# Side-chain substitutions in a minibinder against MraZ

The target was the transcriptional regulator MraZ from Fibrobacteraceae.

Target sequence: MELNAFIGNAKTAIDEKGRSSFPREFRRLLSEEESSSLILAYGSRDSLILFTLEEYRKFIAKIESRPQTSKNVRFNRMFKANSHYVSLDGQNRILLSKNDIAYAKLDGEVLYVARSGKSAELWNPSIYNEKFGFNTEEDFNEFDAGFFDDEPSGDVDENR

Starting binder sequence: GLTEEEKERITRQLVQIFADLQRAWFEGGDGDNPEEVPLSEEELEEYAKILKPDIDDLLRELQ

The two are predicted to dock like this:
């Protein structure tokens, strides 16, 4: 029985127009309907979150289940206002807007990080490593090289 | 309707609220009592420009 959730990380390329190759391992889990109705939203500072429609609805239900304080109402409205649909094109890519790229500070590469279910965070790889990498240069060089080098050269291969 | 000064003030408040609650929802915080971490003036200006199109929609609803 296949797992119905994204797993792992993948680094891919993004071109000057904002077209990001989508990780092959995540693509395998999406139906045609899901791939045409993905949603991109702003995550915590410097990250984006990609959802299937079902995962997005679950998240919206969760944030709307909280008390409707003035702050929560404003957040819920802004979160939805800054969300937009994306779909995979015939070359297995999604189009990020200029605002998406600026928000996440993307530059040539995108790191897709599996979240919960069929959702993923999108990060600038350097920023992700600064926030979640090792504290020492020695540890970073040994572990980080293995971690990211174990990914296929997916940015290049997925851009073909 | 809202003056440009009022729109700017509301925009800065919305950006700050958004940032605090994003940390609470996505970085393991408490959505009911989010940690308030003031953005610098530069951060506020940067995020306001990025979020501008969607904020303008919200501002129209306030008029």
């Amino acid at each position: 029985m296949e797992l119905n959730a994204f797993i792992g990380n993948a680094k891919t390329a993004i071109d000057e127009k904002g077209r990001s190759s989508f990780p092959r391992e995540f693509r395998r889990l999406l139906s045609e309907e899901e791939s045409s109705s993905l949603i991109l939203a702003y995550g915590s500072r410097d990250s984006l979150i990609l959802f299937t429609l079902e995962e997005y609805r679950k998240f919206i239900a969760k944030i709307e289940s909280r008390p409707q304080t003035s702050k929560n109402v404003r957040f819920n409205r802004m979160f939805k206002a800054n969300s937009h649909y994306v779909s995979l094109d015939g070359q297995n890519r999604i189009l990020l807007s200029k605002n998406d790229i600026a928000y996440a500070k993307l530059d040539g590469e995108v790191l897709y990080v599996a979240r919960s279910g069929k959702s993923a965070e999108l990060w600038n790889p350097s920023i992700y490593n600064e926030k979640f990498g090792f504290n020492t240069e020695e540890d970073f060089n040994e572990f980080d090289a293995g971690f990211f080098d174990d990914e296929p050269s997916g940015d290049v291969d997925e851009n073909r | 309707g809202l003056t440009e000064e009022e729109k700017e003030r509301i925009t800065r408040q919305l950006v700050q609220i958004f940032a605090d609650l994003q940390r609470a929802w996505f970085e393991g915080g408490d959505g009911d009592n989010p940690e308030e971490v003031p953005l610098s003036e530069e951060e506020l200006e940067e995020y306001a420009k990025i979020l501008k199109p969607d904020i303008d929609d919200l501002l129209r609803e306030l008029q």

All structures and binding outcomes here were computed, not measured in a laboratory.

## 1. F26H

Following F26H, the target was predicted to be bound less well than by the starting design, which remained the baseline. F26, on the binder's first helix, had nestled against target G43, I49, F59, F79 and R115. The histidine design could not be placed reliably, so its contacts were unknown. A smaller, more polar ring probably suited this largely hydrophobic pocket poorly.

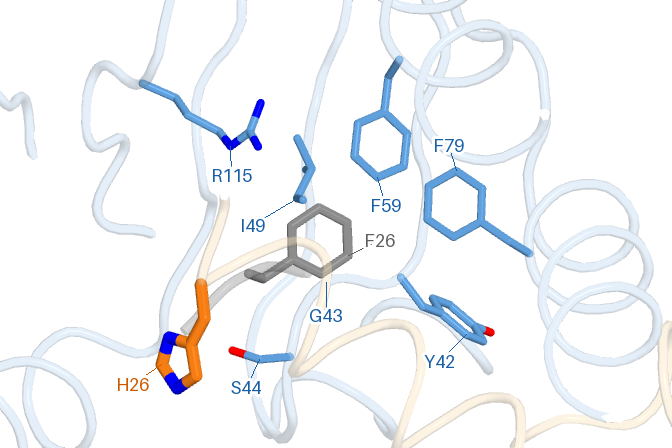
F26H overlaid on the baseline pose near target I49, F59 and F79, with the old side chain gray, the new one orange and target residues blue. Each close-up shows one of several predicted models, with close polar atoms joined by dashes; the text goes by what most predictions agree on, which may be fewer bonds.

## 2. F18I, Q22H and F26M

Given F18I, Q22H and F26M, predicted binding dropped, and the baseline stood. On the first helix, binder F18 had touched target Y42, F75, M78 and F79, while binder Q22 had hydrogen-bonded to target Y103 and the backbone of Y42 and G43. No dependable pose emerged. Losing the glutamine amide or either phenyl ring could have been responsible.

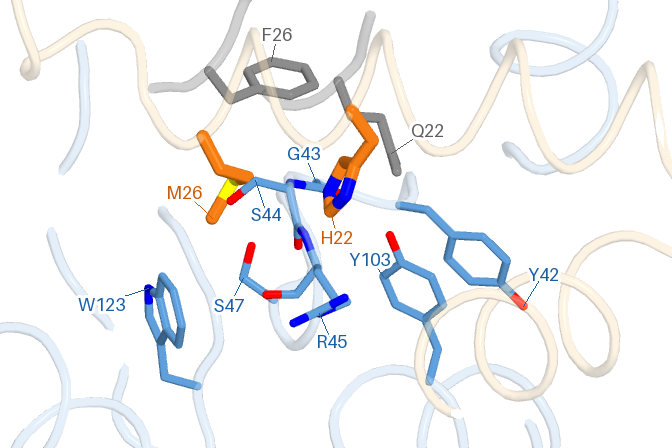
F26M and Q22H overlaid on the baseline pose near target Y42, G43, S44 and Y103.

## 3. I17Y, W25Y and D54F

For the design with I17Y, W25Y and D54F, the computed verdict was an impaired binder, and it was set aside. Binder I17 had rested on target K71, binder D54 on target A81, and binder W25 across target F59, K62, I63, R66 and F75. Tyrosine might have covered that broad surface less fully than tryptophan, but the new pose was uncertain and no substitution was isolated.

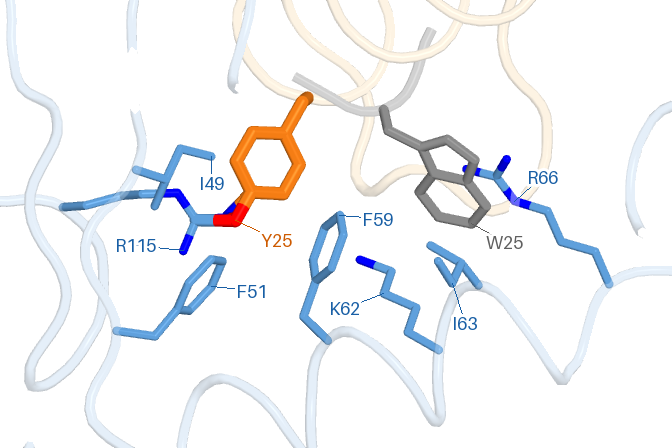
W25Y with target F59, K62, I63 and R66.

## 4. P53D

P53D was tried, and modelled binding fell below the baseline, so proline stayed. P53, in the binder's second helix, had made no consistent contact with the target, and the new design had no trustworthy pose. The contacts did not explain this loss.

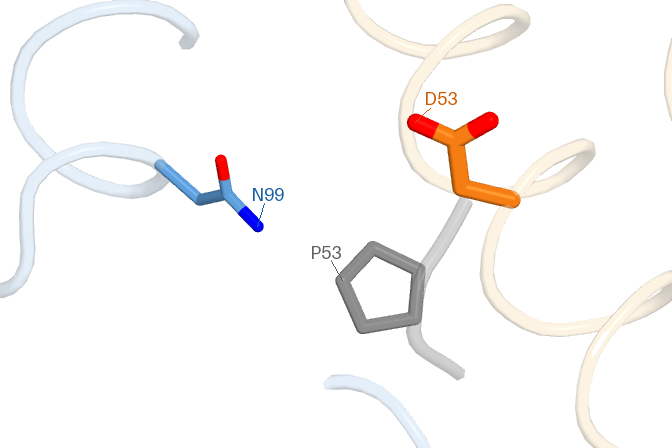
P53D overlaid on the baseline pose, with target N99.

## 5. F18I

Relative to the baseline, F18I alone weakened the predicted association and was not kept. The binder's phenyl ring had lain among target Y42, F75, M78 and F79; where isoleucine would sit was unresolved. Its shorter, branched side chain probably could not replace a flat ring in these aromatic surroundings. This substitution may therefore have contributed to the loss in design 2.

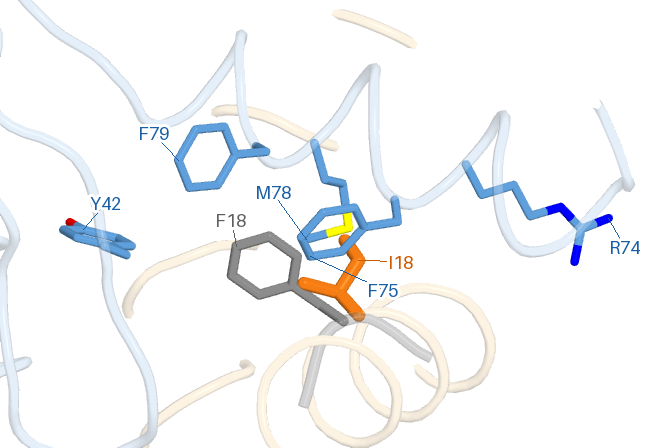
F18I overlaid on the baseline pose among target Y42, F75, M78 and F79.

## 6. I50E

After I50E, the target was expected to be held less tightly than by the baseline, which was retained. I50, on the binder's second helix, had leaned against target Y42, N99, A102 and Y103. The glutamate design gave no reliable pose. One plausible cost was partly burying a carboxylate, which gives up favorable interactions with water when it enters an interface.

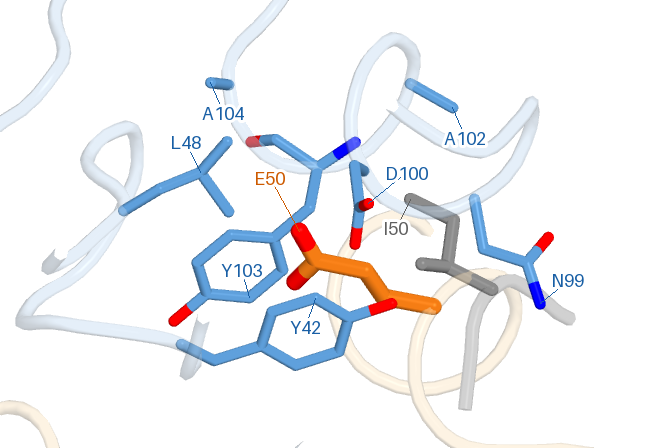
I50E overlaid on the baseline pose near target Y42, N99, A102 and Y103.

## 7. L39I, E43I and I55L

With L39I, E43I and I55L, computed binding declined, and none was carried forward. Binder loop residue L39 had only grazed target R45. On the second helix, binder E43 had formed a salt bridge with that arginine, and binder I55 had met target M78. Isoleucine could not preserve the salt bridge, but without a credible pose or separate tests, the cause remained open.

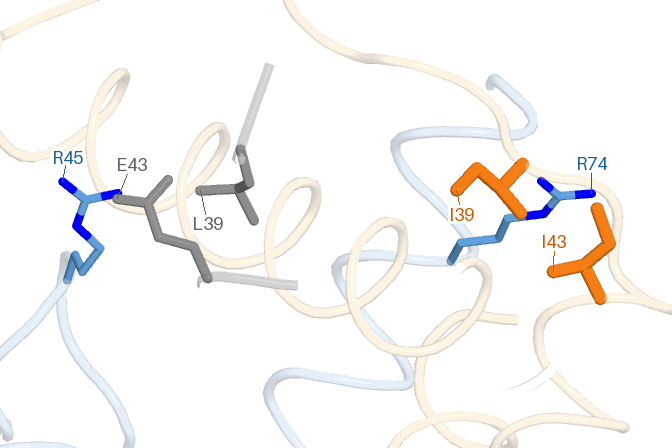
E43I and L39I overlaid on the baseline pose, with target R45 and R74.

## 8. L51Y

The L51Y design was predicted to be a roughly equivalent binder, leaving the baseline unchanged. On the binder's second helix, leucine had contacted target Y42; tyrosine kept that contact and also reached M78. Elsewhere, binder F18 lost target F75, binder F26 lost target R115, and binder Q22 lost its hydrogen bond to the target Y42 backbone. The ring apparently fitted, with gains and losses perhaps cancelling.

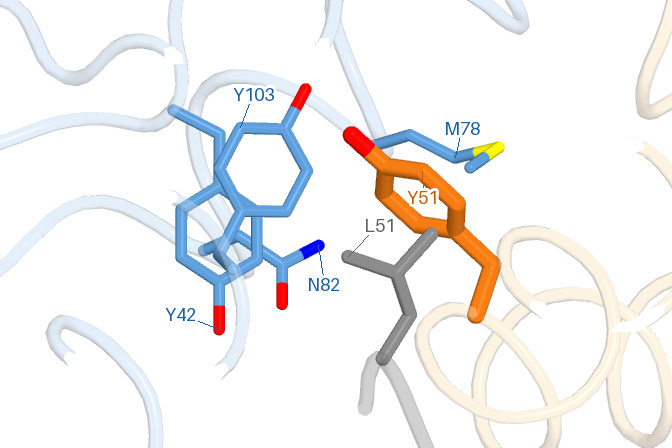
L51Y with target Y42, M78, N82 and Y103.

## 9. L14I and F26W

When L14I and F26W were tried, modelled binding decreased, and both were dropped. L14, on the binder's first helix, had lain against target R74 and M78. The new design could not be positioned with confidence. Tryptophan may have been too bulky for the pocket around binder F26, although the altered branching at position 14 could also have mattered.

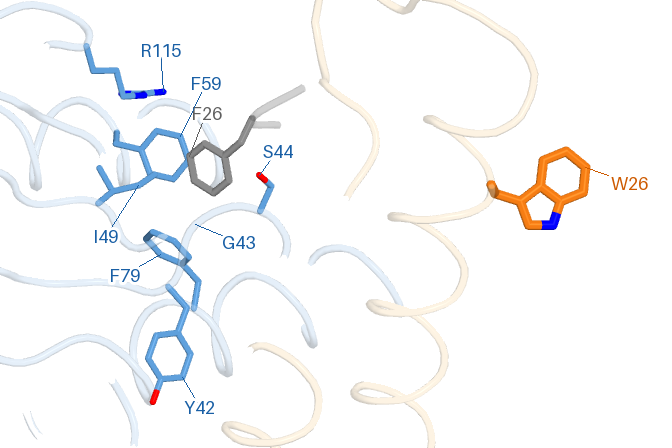
F26W overlaid on the baseline pose near target I49, F59, F79 and R115.

## 10. E46R

Compared with the baseline, E46R greatly strengthened the predicted association, and this design became the new baseline. On the binder's second helix, glutamate had paired with target K105. Arginine instead formed a salt bridge with target D46, hydrogen-bonded to the backbone of target A102, and lay along K105 despite their like charges.

Binder E27 also replaced binder E43 as the salt-bridge partner of target R45, and binder D32 gained packing against target R66. Arginine's reach and its ability to engage both a carboxylate and a backbone carbonyl probably outweighed the nearby repulsion. An existing salt bridge was thus no proof that a position had its most suitable charge.

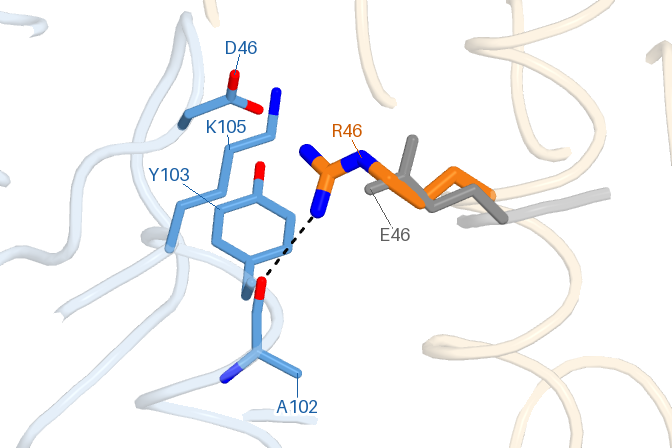
E46R with target D46, A102, Y103 and K105.

## 11. E27Y and Y47L

Following E27Y and Y47L, the target was predicted to be bound far less well than by the E46R baseline, which stood. On the binder's first helix, Y27 still touched target S44 but lacked glutamate's hydrogen bond to it and its salt bridge with target R45. On the second, L47 still met target Y103 but lacked tyrosine's hydrogen bond to target D46. Contacts shifted elsewhere too, but stripping polar links from the target's S44–D46 stretch was a likely cause.

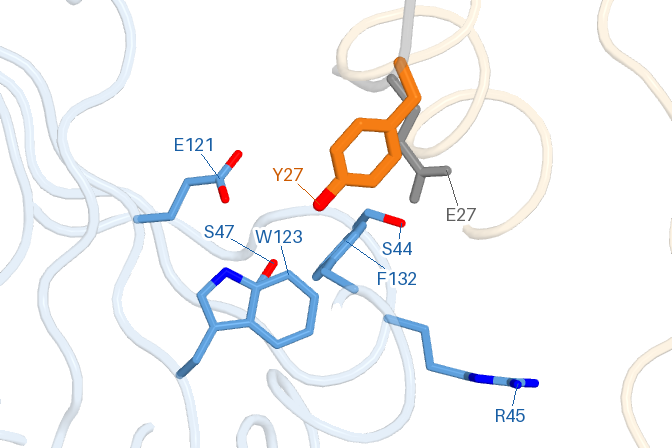
E27Y with target S44, R45 and S47.

## 12. E27W and D54F

Given E27W and D54F, predicted binding fell sharply, and neither was kept. In this baseline, binder D54 had formed a salt bridge with target R77 and touched M78 and A81, while binder E27 had paired with target R45. No reliable pose was obtained. Each substitution replaced an arginine's acidic partner with a bulky neutral side chain, so either might have hurt.

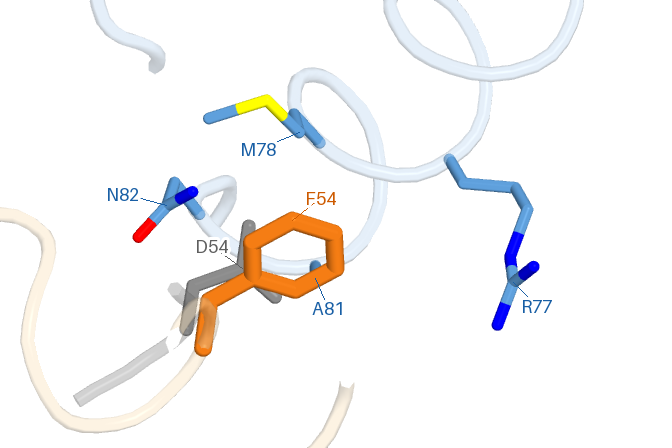
D54F with target R77, M78, A81 and N82.

## 13. I17E and G31P

For I17E with G31P, the computed verdict was an improved binder, and both joined E46R in the baseline. On the binder's first helix, E17 preserved isoleucine's packing against target K71 and added a salt bridge with target R74. In the binder's loop, P31 only brushed target N72, as glycine had.

Among other shifts, binder Y47 gained a hydrogen bond to target Y103, and binder E36 lost its salt bridge with target K71. An acid plausibly suited this basic patch, but proline might also have helped by stiffening the loop.

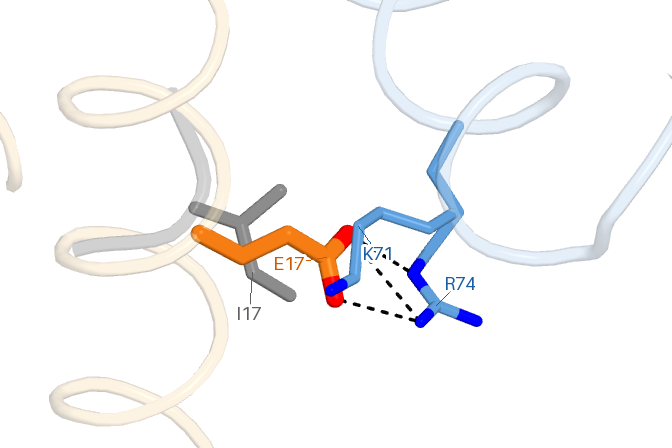
I17E with target K71 and R74.

## 14. L21H, D54S and L58V

L21H, D54S and L58V were tried together; modelled binding rose, and all three entered the baseline. On the binder's first helix, H21 touched target K71 and F75, as leucine had. On the second, S54 retained the contact with target M78 and the hydrogen bond to N82 that aspartate had made in design 13. Binder V58 kept target R74 and added M78.

Elsewhere, binder D32 gained contacts with target P67 and N72, and binder R46 regained its bond to the target A102 backbone, while some other contacts disappeared. A subtle resettling may have helped, but no single substitution could be credited.

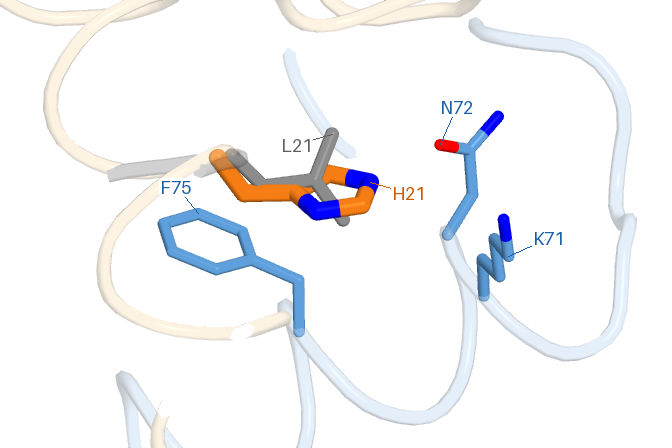
L21H with target K71, N72 and F75.

## 15. I50S

Relative to the baseline, I50S left the predicted association about the same, so isoleucine stayed. Binder S50 still touched target Y42 and Y103 but no longer reached A102. Tolerance of a small polar residue suggested that I50E had suffered from its charge or length more than from lost hydrophobic bulk, although the two were tested on different baselines.

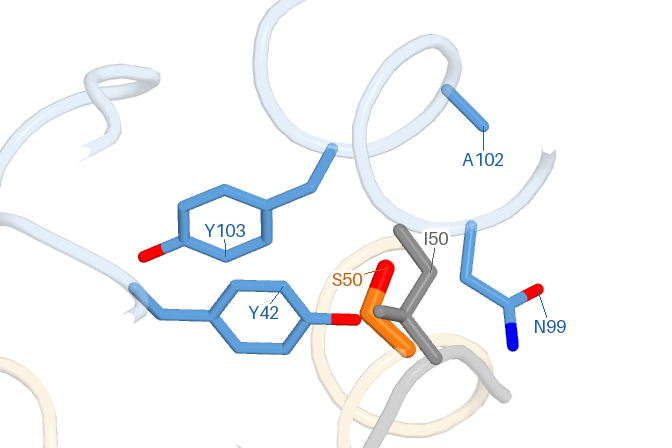
I50S with target Y42, N99, A102 and Y103.

## 16. F18W and L51N

After F18W and L51N, the target was expected to be bound much more weakly than by the baseline, and both were rejected. Binder W18 kept target M78 but exchanged F75 and F79 for Y103. Binder N51 gave up target Y42, touching M78 and hydrogen-bonding to N82 instead. Binder Q22 also lost its hydrogen bond to target Y103. The larger ring, the polar amide or both probably disturbed the hydrophobic center of the interface.

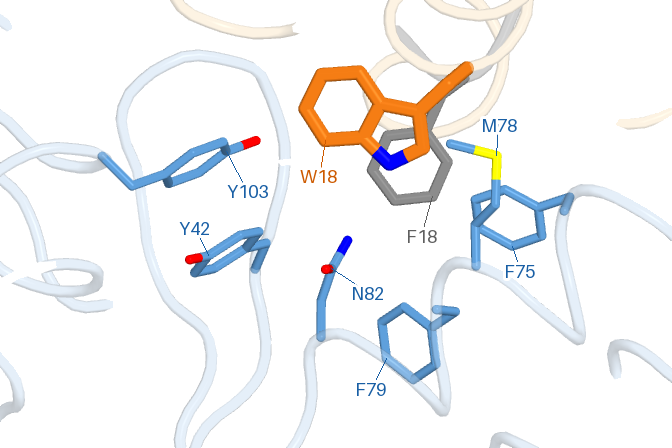
F18W with target F75, M78, F79 and Y103.

## The final design

Design 14 ranked best overall and was predicted to bind far better than the start, with a confidently modelled interface. It carried I17E, L21H, G31P, E46R, D54S and L58V.

Final binder sequence: GLTEEEKERITRQLVQEFADHQRAWFEGGDPDNPEEVPLSEEELERYAKILKPSIDDVLRELQ

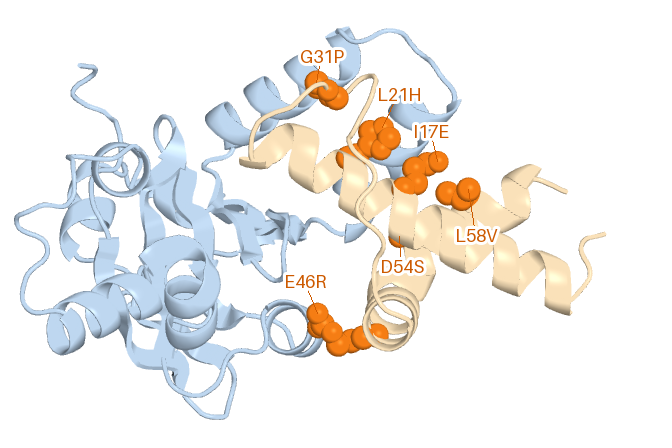
The final complex, with the target pale blue, the binder pale orange and side chains that differ from the start as orange spheres.

## What the predictions favored

The predictions favored an aromatic core on the binder's first helix: F18 against target F75, M78 and F79, W25 across target F59, K62 and I63, and F26 beside target I49, F59 and F79. Binder Q22 supplied hydrogen bonds to the adjacent target backbone. Every design that altered these positions ranked lower, though only F18 and F26 were changed alone.

Around that core, they favored matched polar partners. The clearest was binder R46, reaching target D46 and the A102 backbone. Combined substitutions also supported binder E17 near target R74, binder E27 near target S44 and R45, and binder Y47 near target D46. Binder H21, P31, S54 and V58 belonged to improved designs, without individual evidence.

Binder position 50 accepted isoleucine or serine, and position 51 leucine or tyrosine. The predictions argued against resizing the core rings, placing glutamate at 50 or aspartate at 53, and combinations that traded the acids facing target arginines for hydrophobic side chains.